Designing a minibinder against a MerR-type helix-turn-helix domain

This site asks a binder to handle several kinds of chemistry at once. Aromatic and aliphatic side chains lie beside arginines, glutamates and exposed backbone groups, so a partner has to cover nonpolar surface while satisfying the polar groups it takes out of water. The target is an HTH merR-type domain-containing protein from Chloroflexota, and the binder is a helical protein of 63 residues.

Target sequence: MFISELAKKTGLTVHTIRFYEEEGLLDQRHIRRGTNNYRYYSEEAVERLKLIKQAQATGFTIAELKELAEAYDAGKLSKEQQVVSLRRKVEAIGRHIAELELLQTTLLNKLAQLVQKEVVSARQDDNTD

Starting binder: PTKYERFKAGLKEVVGDMPEEDFKKYYEIMKEKVSEFKELDPDLDEEAIEDMALEAVVEIVEQ

Modelled complex:
Amino acid sequence: MFISELAKKTGLTVHTIRFYEEEGLLDQRHIRRGTNNYRYYSEEAVERLKLIKQAQATGFTIAELKELAEAYDAGKLSKEQQVVSLRRKVEAIGRHIAELELLQTTLLNKLAQLVQKEVVSARQDDNTD
Amino acid sequence: PTKYERFKAGLKEVVGDMPEEDFKKYYEIMKEKVSEFKELDPDLDEEAIEDMALEAVVEIVEQ
Repeated sequence: MFISELAKKTGLTVHTIRFYEEEGLLDQRHIRRGTNNYRYYSEEAVERLKLIKQAQATGFTIAELKELAEAYDAGKLSKEQQVVSLRRKVEAIGRHIAELELLQTTLLNKLAQLVQKEVVSARQDDNTD
Repeated sequence: PTKYERFKAGLKEVVGDMPEEDFKKYYEIMKEKVSEFKELDPDLDEEAIEDMALEAVVEIVEQ
């Protein structure tokens, strides 16, 4: 199939599909070049891209996806290893949530401080000169 | 090969042979599609744009 049909079937943009291809997440099982060098994509490309899309939506990075794809392709990704990888990802997400909550609190405190300075300045201006 | 010769080979591979006059006519449409897709997504690589443009021409031929 052509890349626009692939985009439609996966709900991805052509730009995103080309990015994943350049990152090495698709290989010769997914992409065939004709004698004229135009790209044709297989049904396996559809399945690979749907999996990549889902994993990215759950917070896997491109680097993590490359490692998982490499392990899967080498036949080294057992169900037990998948469980271990998912548990590690859940724990990492939990740590990131905690970090973002601390950052949010810091920003809210800074915002409150700036708003308080603005209120004090307005009261001083009311006293003229 | 020239851009026309690459296009002609690509279209022929998918939809089969046709008179040279018809290949040239579809090539004008191909160039229009390339320009259209470049305008819609300027950061998309040229090979992807050409793949999309060939796809659009194939759809027109097969209508």

All structures and binding outcomes here come from computation, and none has been measured.

In the starting model, the binder's third helix runs across target F2, S4, E5, R18, Y38 and R39. Its first helix meets target F2, N36, Y38 and Y40, and the loop before the third helix lies by target V14, H15 and R18. Each design makes one mutation in the working design, meaning the best so far, and is compared with it.

Design 1. The mutation is E to K at position 55, and the variant is predicted to bind far less strongly than the starting binder. Binder E55, in the third helix, rests against target F2 and hydrogen-bonds to the S4 side chain and the backbone of S4 and E5. Lysine cannot accept hydrogen bonds, which may be why the model finds no reliable way to seat the variant.

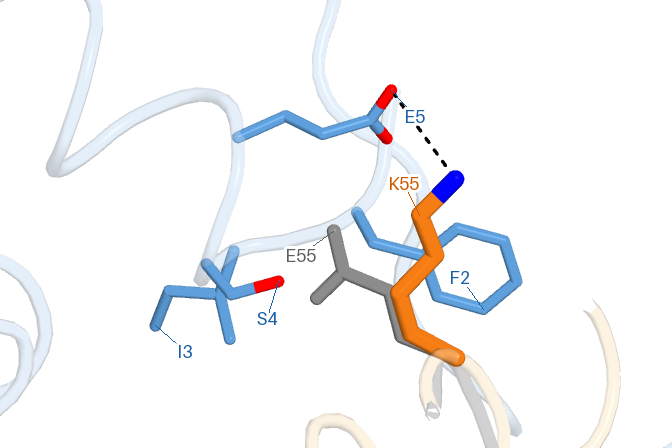
E to K at position 55 beside target F2, S4 and E5, with the old side chain gray, the new one orange and target residues blue. In every panel, a dashed line is a polar contact in that particular model; a bond that most other predictions lack is treated as absent in the text.

Design 2. Binding-wise, the variant with E to H at position 55 is predicted to be improved. Histidine gives up the glutamate's hydrogen bonds and lies against target F2 and E5, while binder D51 loses its close fit against target R39. The ring may suit the aromatic F2, and it removes a negative charge near E5. This becomes the working design.

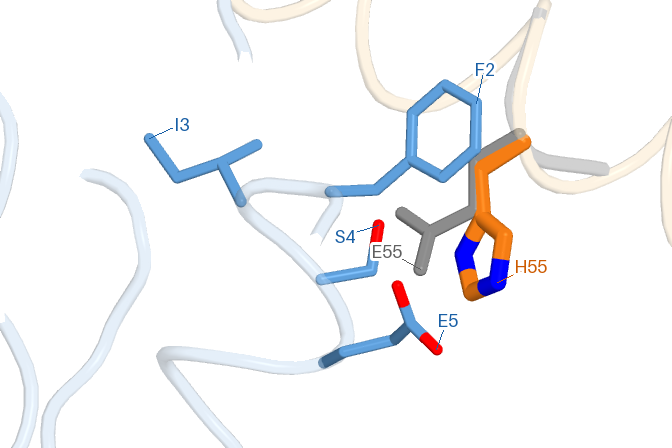
E to H at position 55, with target F2, S4 and E5.

Design 3. Changing D to R at position 51 produces much looser predicted binding. Binder D51, in the third helix, hydrogen-bonds to the backbone of target R39. Arginine probably cannot keep that bond, and it brings a long, positive side chain toward target R33 and R39. The variant has no dependable placement on the target.

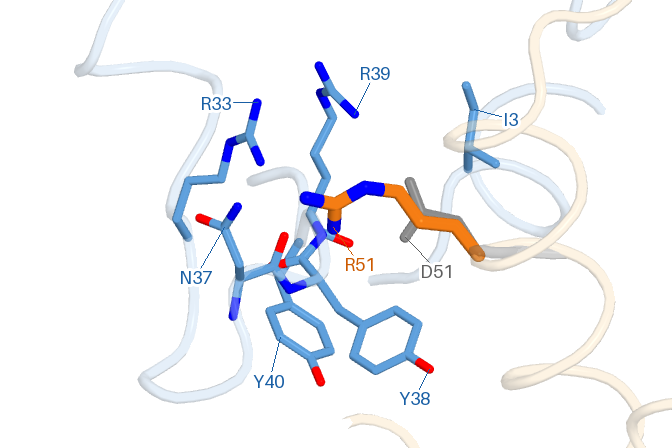
D to R at position 51, laid onto the earlier design's pose, with target R33, Y38 and R39.

Design 4. Within the binder, the change from A to N at position 48 sharply decreases predicted affinity. The methyl group of A48, in the third helix, sits against target R18. No trustworthy complex emerges with asparagine, suggesting that there is too little room for a larger, polar group.

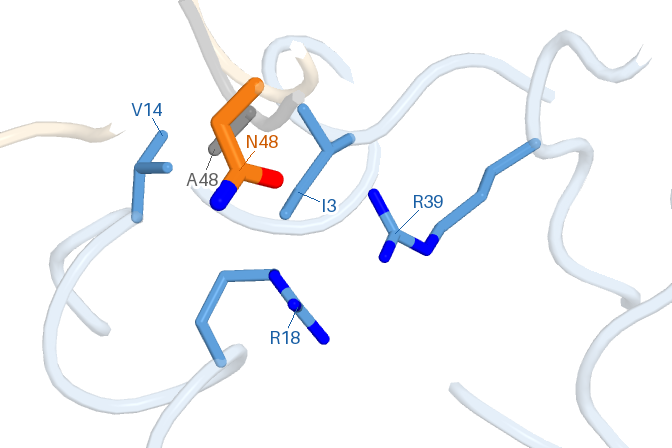
A to N at position 48, with target V14, R18 and R39.

Design 5. With L to S at position 54, the variant is expected to bind much less strongly than the working design. Binder L54 reaches from the third helix to the rings of target F2 and Y38. Serine is small and polar, so it probably leaves these rings uncovered, and the model cannot settle on a bound arrangement.

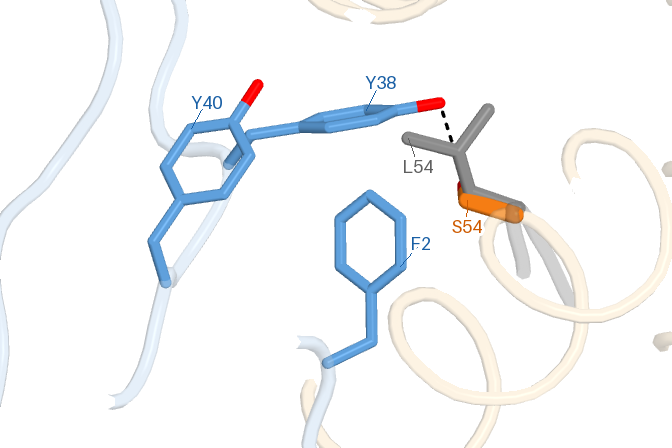
L to S at position 54, with target F2, Y38 and Y40.

Design 6. Predicted binding is severely impaired by L to N at position 54. Again there is no credible complex to inspect. Asparagine is much closer to leucine in size than serine is, so the two results together suggest that target F2 and Y38 need a hydrophobic partner as well as bulk.

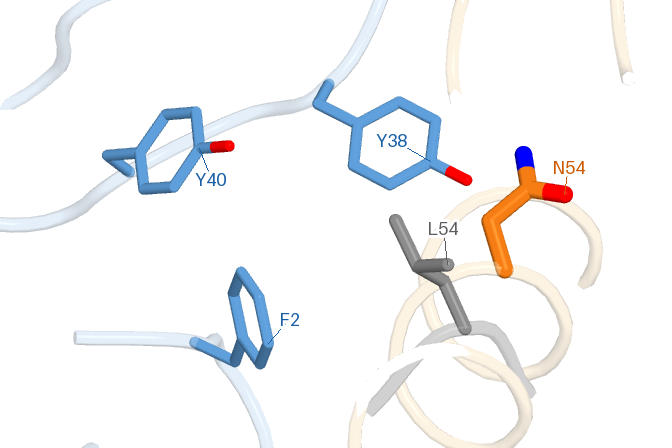
L to N at position 54, with target F2, Y38 and Y40.

Design 7. The mutation H to V at position 55 produces far looser computed binding. Histidine touches target F2 and E5, whereas the valine variant cannot be placed with confidence. Valine is short, branched and a poorer helix former. Both it and lysine also lack a hydrogen-bond acceptor, which glutamate and histidine can offer in these polar surroundings, although the modelled histidine makes no such bond.

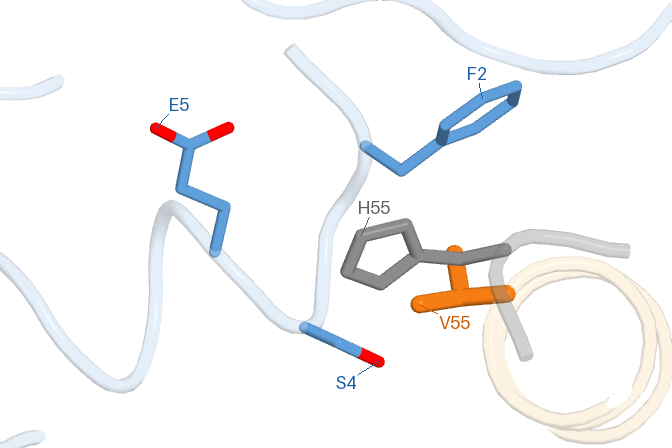
H to V at position 55, with target F2, S4 and E5.

Design 8. Changing F to W at position 7 decreases the binder's predicted affinity. Either ring, projecting from the first helix, only grazes target Y38, so the contacts do not explain the loss. One possibility is that the larger ring fits less well within the binder itself.

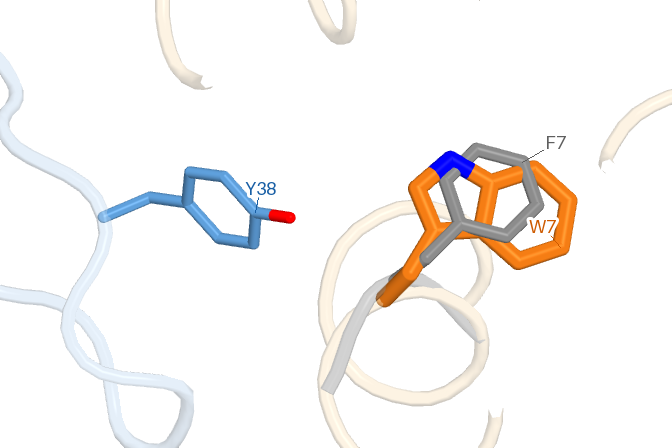
F to W at position 7, with target Y38.

Design 9. With D to H at position 43, the variant is predicted to bind about as strongly as the working design. This loop residue merely brushes target H15 before and after, so its charge and shape seem to matter little. The working design keeps D43.

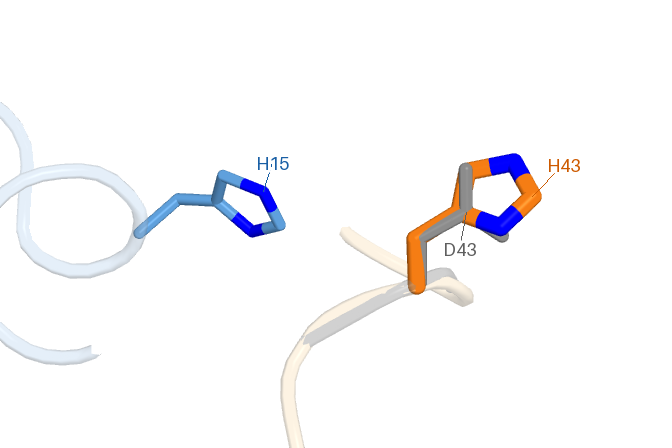
D to H at position 43, with target H15.

Design 10. For E to V at position 13, modelled binding is impaired. Binder E13, in the first helix, hydrogen-bonds to target N36. Valine cannot make that bond and hardly reaches N36. Binder E47 gains a salt bridge to target R18, but this apparently does not make up the difference.

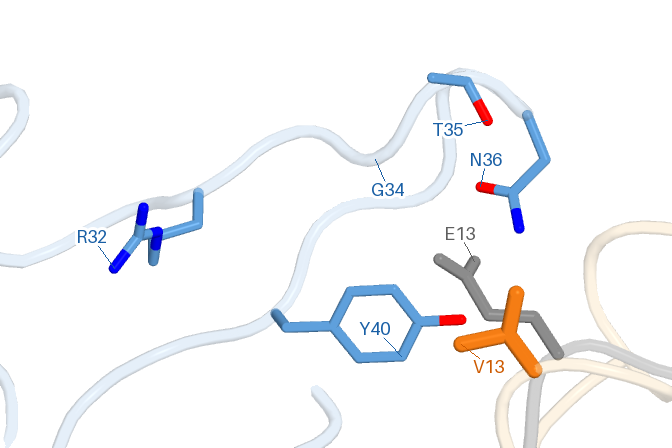
E to V at position 13, with target T35, N36 and Y40.

Design 11. Replacing E with Q at position 47 produces looser predicted binding. Binder E47, in the third helix, forms salt bridges with target R33 and R39. Glutamine still lies along R39 and hydrogen-bonds to the backbone of target N37, but both salt bridges are gone. Elsewhere, binder R6 settles against target N36, and binder E13 moves its hydrogen bond from N36 to T35. Because glutamine preserves shape, the missing charge is the likely cause.

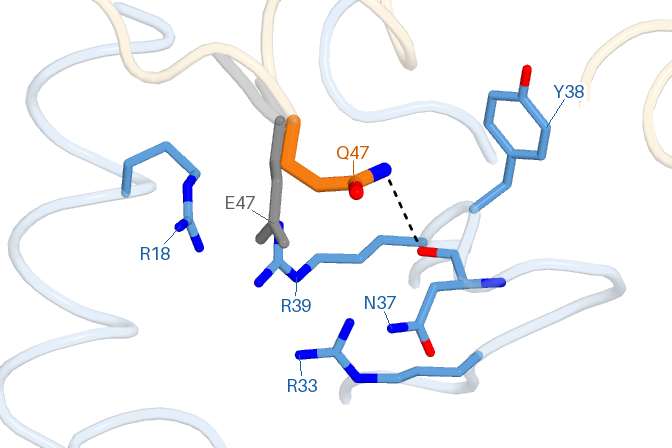
E to Q at position 47, with target R33, N37 and R39.

Design 12. The change from D to M at position 41 decreases expected affinity. Binder D41, in the loop, has only a glancing contact with target H15, and methionine makes a fuller one. The interface therefore offers no explanation, though aspartate may help the loop hold its shape.

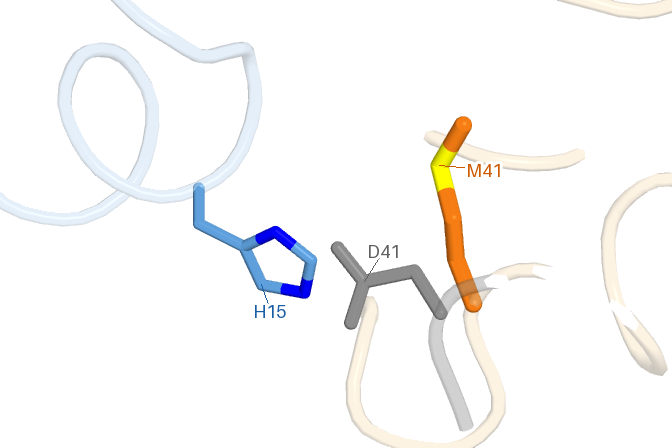
D to M at position 41, with target H15.

Design 13. With R to G at position 6, the variant is predicted to bind more strongly than the working design. Binder R6, in the first helix, hydrogen-bonds to the backbone of target N36 and leans on Y38, while glycine scarcely meets either. Binder E13 now leaves N36, nestles against target G34, and hydrogen-bonds to both the backbone and side chain of T35. Removing a bulky, positive side chain may allow this better fit. The new working design carries G6 and H55.

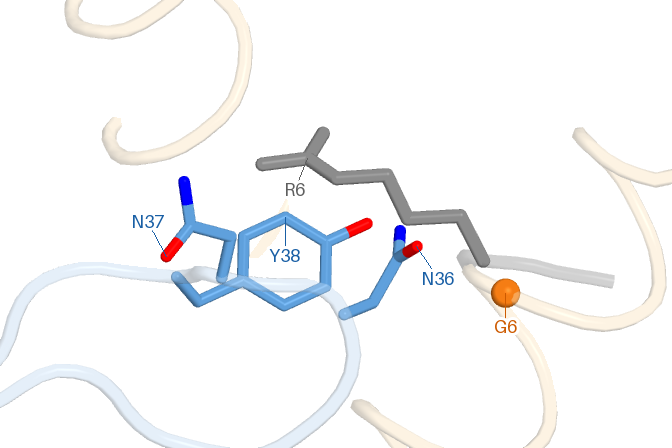
R to G at position 6, with target N36, N37 and Y38.

Design 14. Computed binding is greatly impaired by E to L at position 13. Glutamate's contacts with target G34 and T35 disappear, and leucine only skims N36 and Y40. Binder M30 gains contact with target Y38, but binder V14 loses target F2. Binder D51 also loses the close fit against target R39 that it has regained in the working design. Without the hydrogen bonds to T35, the interface seems to shift.

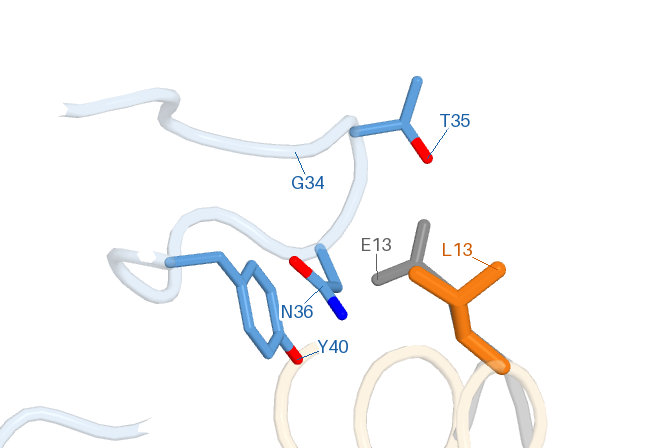
E to L at position 13, with target G34, T35, N36 and Y40.

Design 15. The mutation E to M at position 13 produces much looser predicted binding. Methionine lies against target Y40 instead of G34 and T35. Binder D51 loosens from target R39, and binder H55 loses a contact that the working design makes with target S4. Length and flexibility apparently cannot replace the carboxylate.

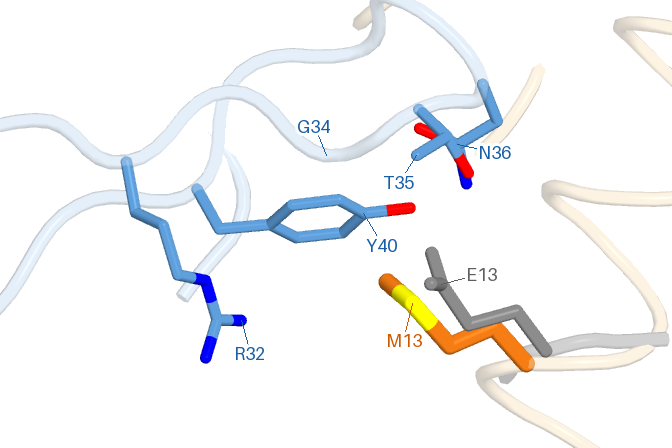
E to M at position 13, with target G34, T35 and Y40.

Design 16. Changing E to H at position 13 decreases predicted affinity. Histidine also turns to target Y40 and makes no bond to T35, and binder D51 again loosens from target R39. Its polarity may make it less costly than leucine or methionine, but every replacement tried here loses glutamate's hydrogen bonding to this turn of the target.

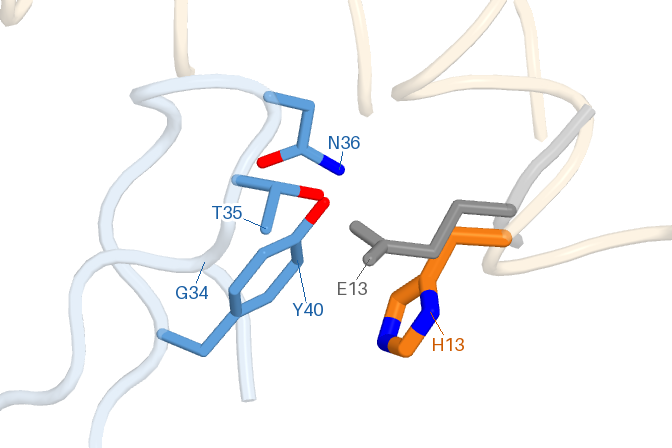
E to H at position 13, with target G34, T35 and Y40.

Design 17. With D to L at position 41, the variant is expected to bind far less strongly than the working design. Aspartate's faint touch on target H15 gives way to no lasting contact, and binder E47 loses its salt bridge to target R33. As with methionine, a hydrophobic residue may unsettle the loop, here with effects reaching the third helix.

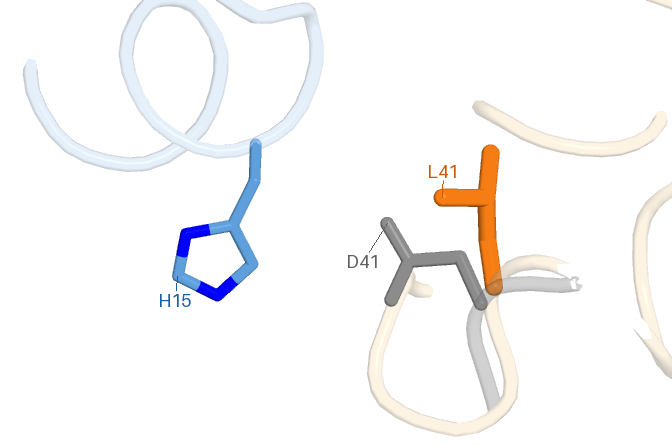
D to L at position 41, with target H15.

Design 18. Predicted binding is heavily impaired by F to H at position 7. Phenylalanine is only marginally in contact with target N36 and Y38. Histidine adds a hydrogen bond to Y38 and binder E13 adds one to target Y40, while binder D51 loosens from target R39. These changes hardly account for so large a loss. Together with the tryptophan result, they suggest that F7 supports the binder's own structure.

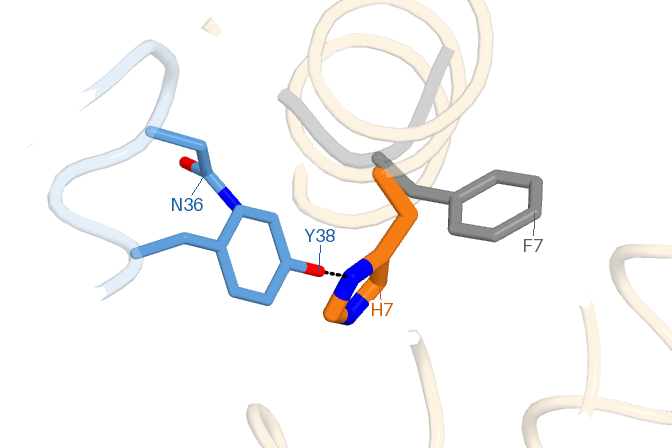
F to H at position 7, with target N36 and Y38.

The best design overall is design 13, which combines E to H at position 55 with R to G at position 6. Its interface is modelled with confidence, and it is predicted to bind more strongly than the starting binder.

Final binder: PTKYEGFKAGLKEVVGDMPEEDFKKYYEIMKEKVSEFKELDPDLDEEAIEDMALHAVVEIVEQ

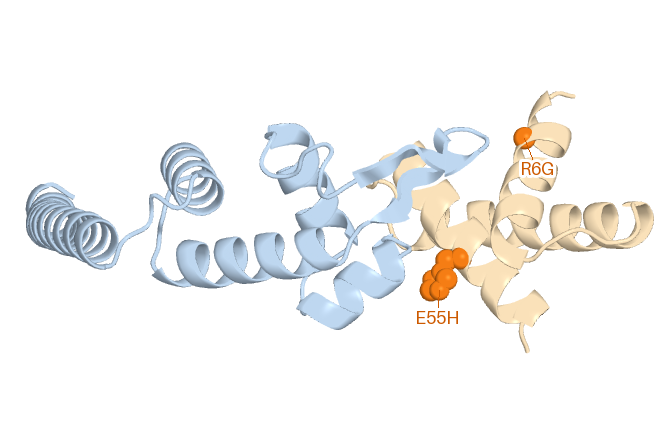
The whole final complex, with the target pale blue, the binder pale orange and the side chains that differ from the start shown as orange spheres.

The predictions favor a binder that covers the target's aromatic patch with hydrophobic side chains. Binder L54 lies on target F2 and Y38, and both polar replacements are very costly. Binder V14 and V58 add to this cover, while L44 and M52 meet target V14, although these four positions are untested. Beside the patch, histidine is the best residue tried at position 55, where it touches target F2, S4 and E5. Lysine and valine are to be avoided there.

Around that center, the predictions favor acidic side chains: binder E47 for target R33 and R39, D51 for the backbone of R39, and E13 for the turn at G34 and T35. Binder D45, also untested, pairs with target R18 but sits near the like charge of target E22. Small residues are preferred at position 48, against target R18, and at position 6, where glycine outperforms arginine. Binder F7 and D41 are best kept despite their slight contact with the target, whereas position 43 tolerates histidine. The predictions weigh against neutralizing or reversing the charges that face the arginines, and against trading the hydrogen bonds of E13 for nonpolar contact.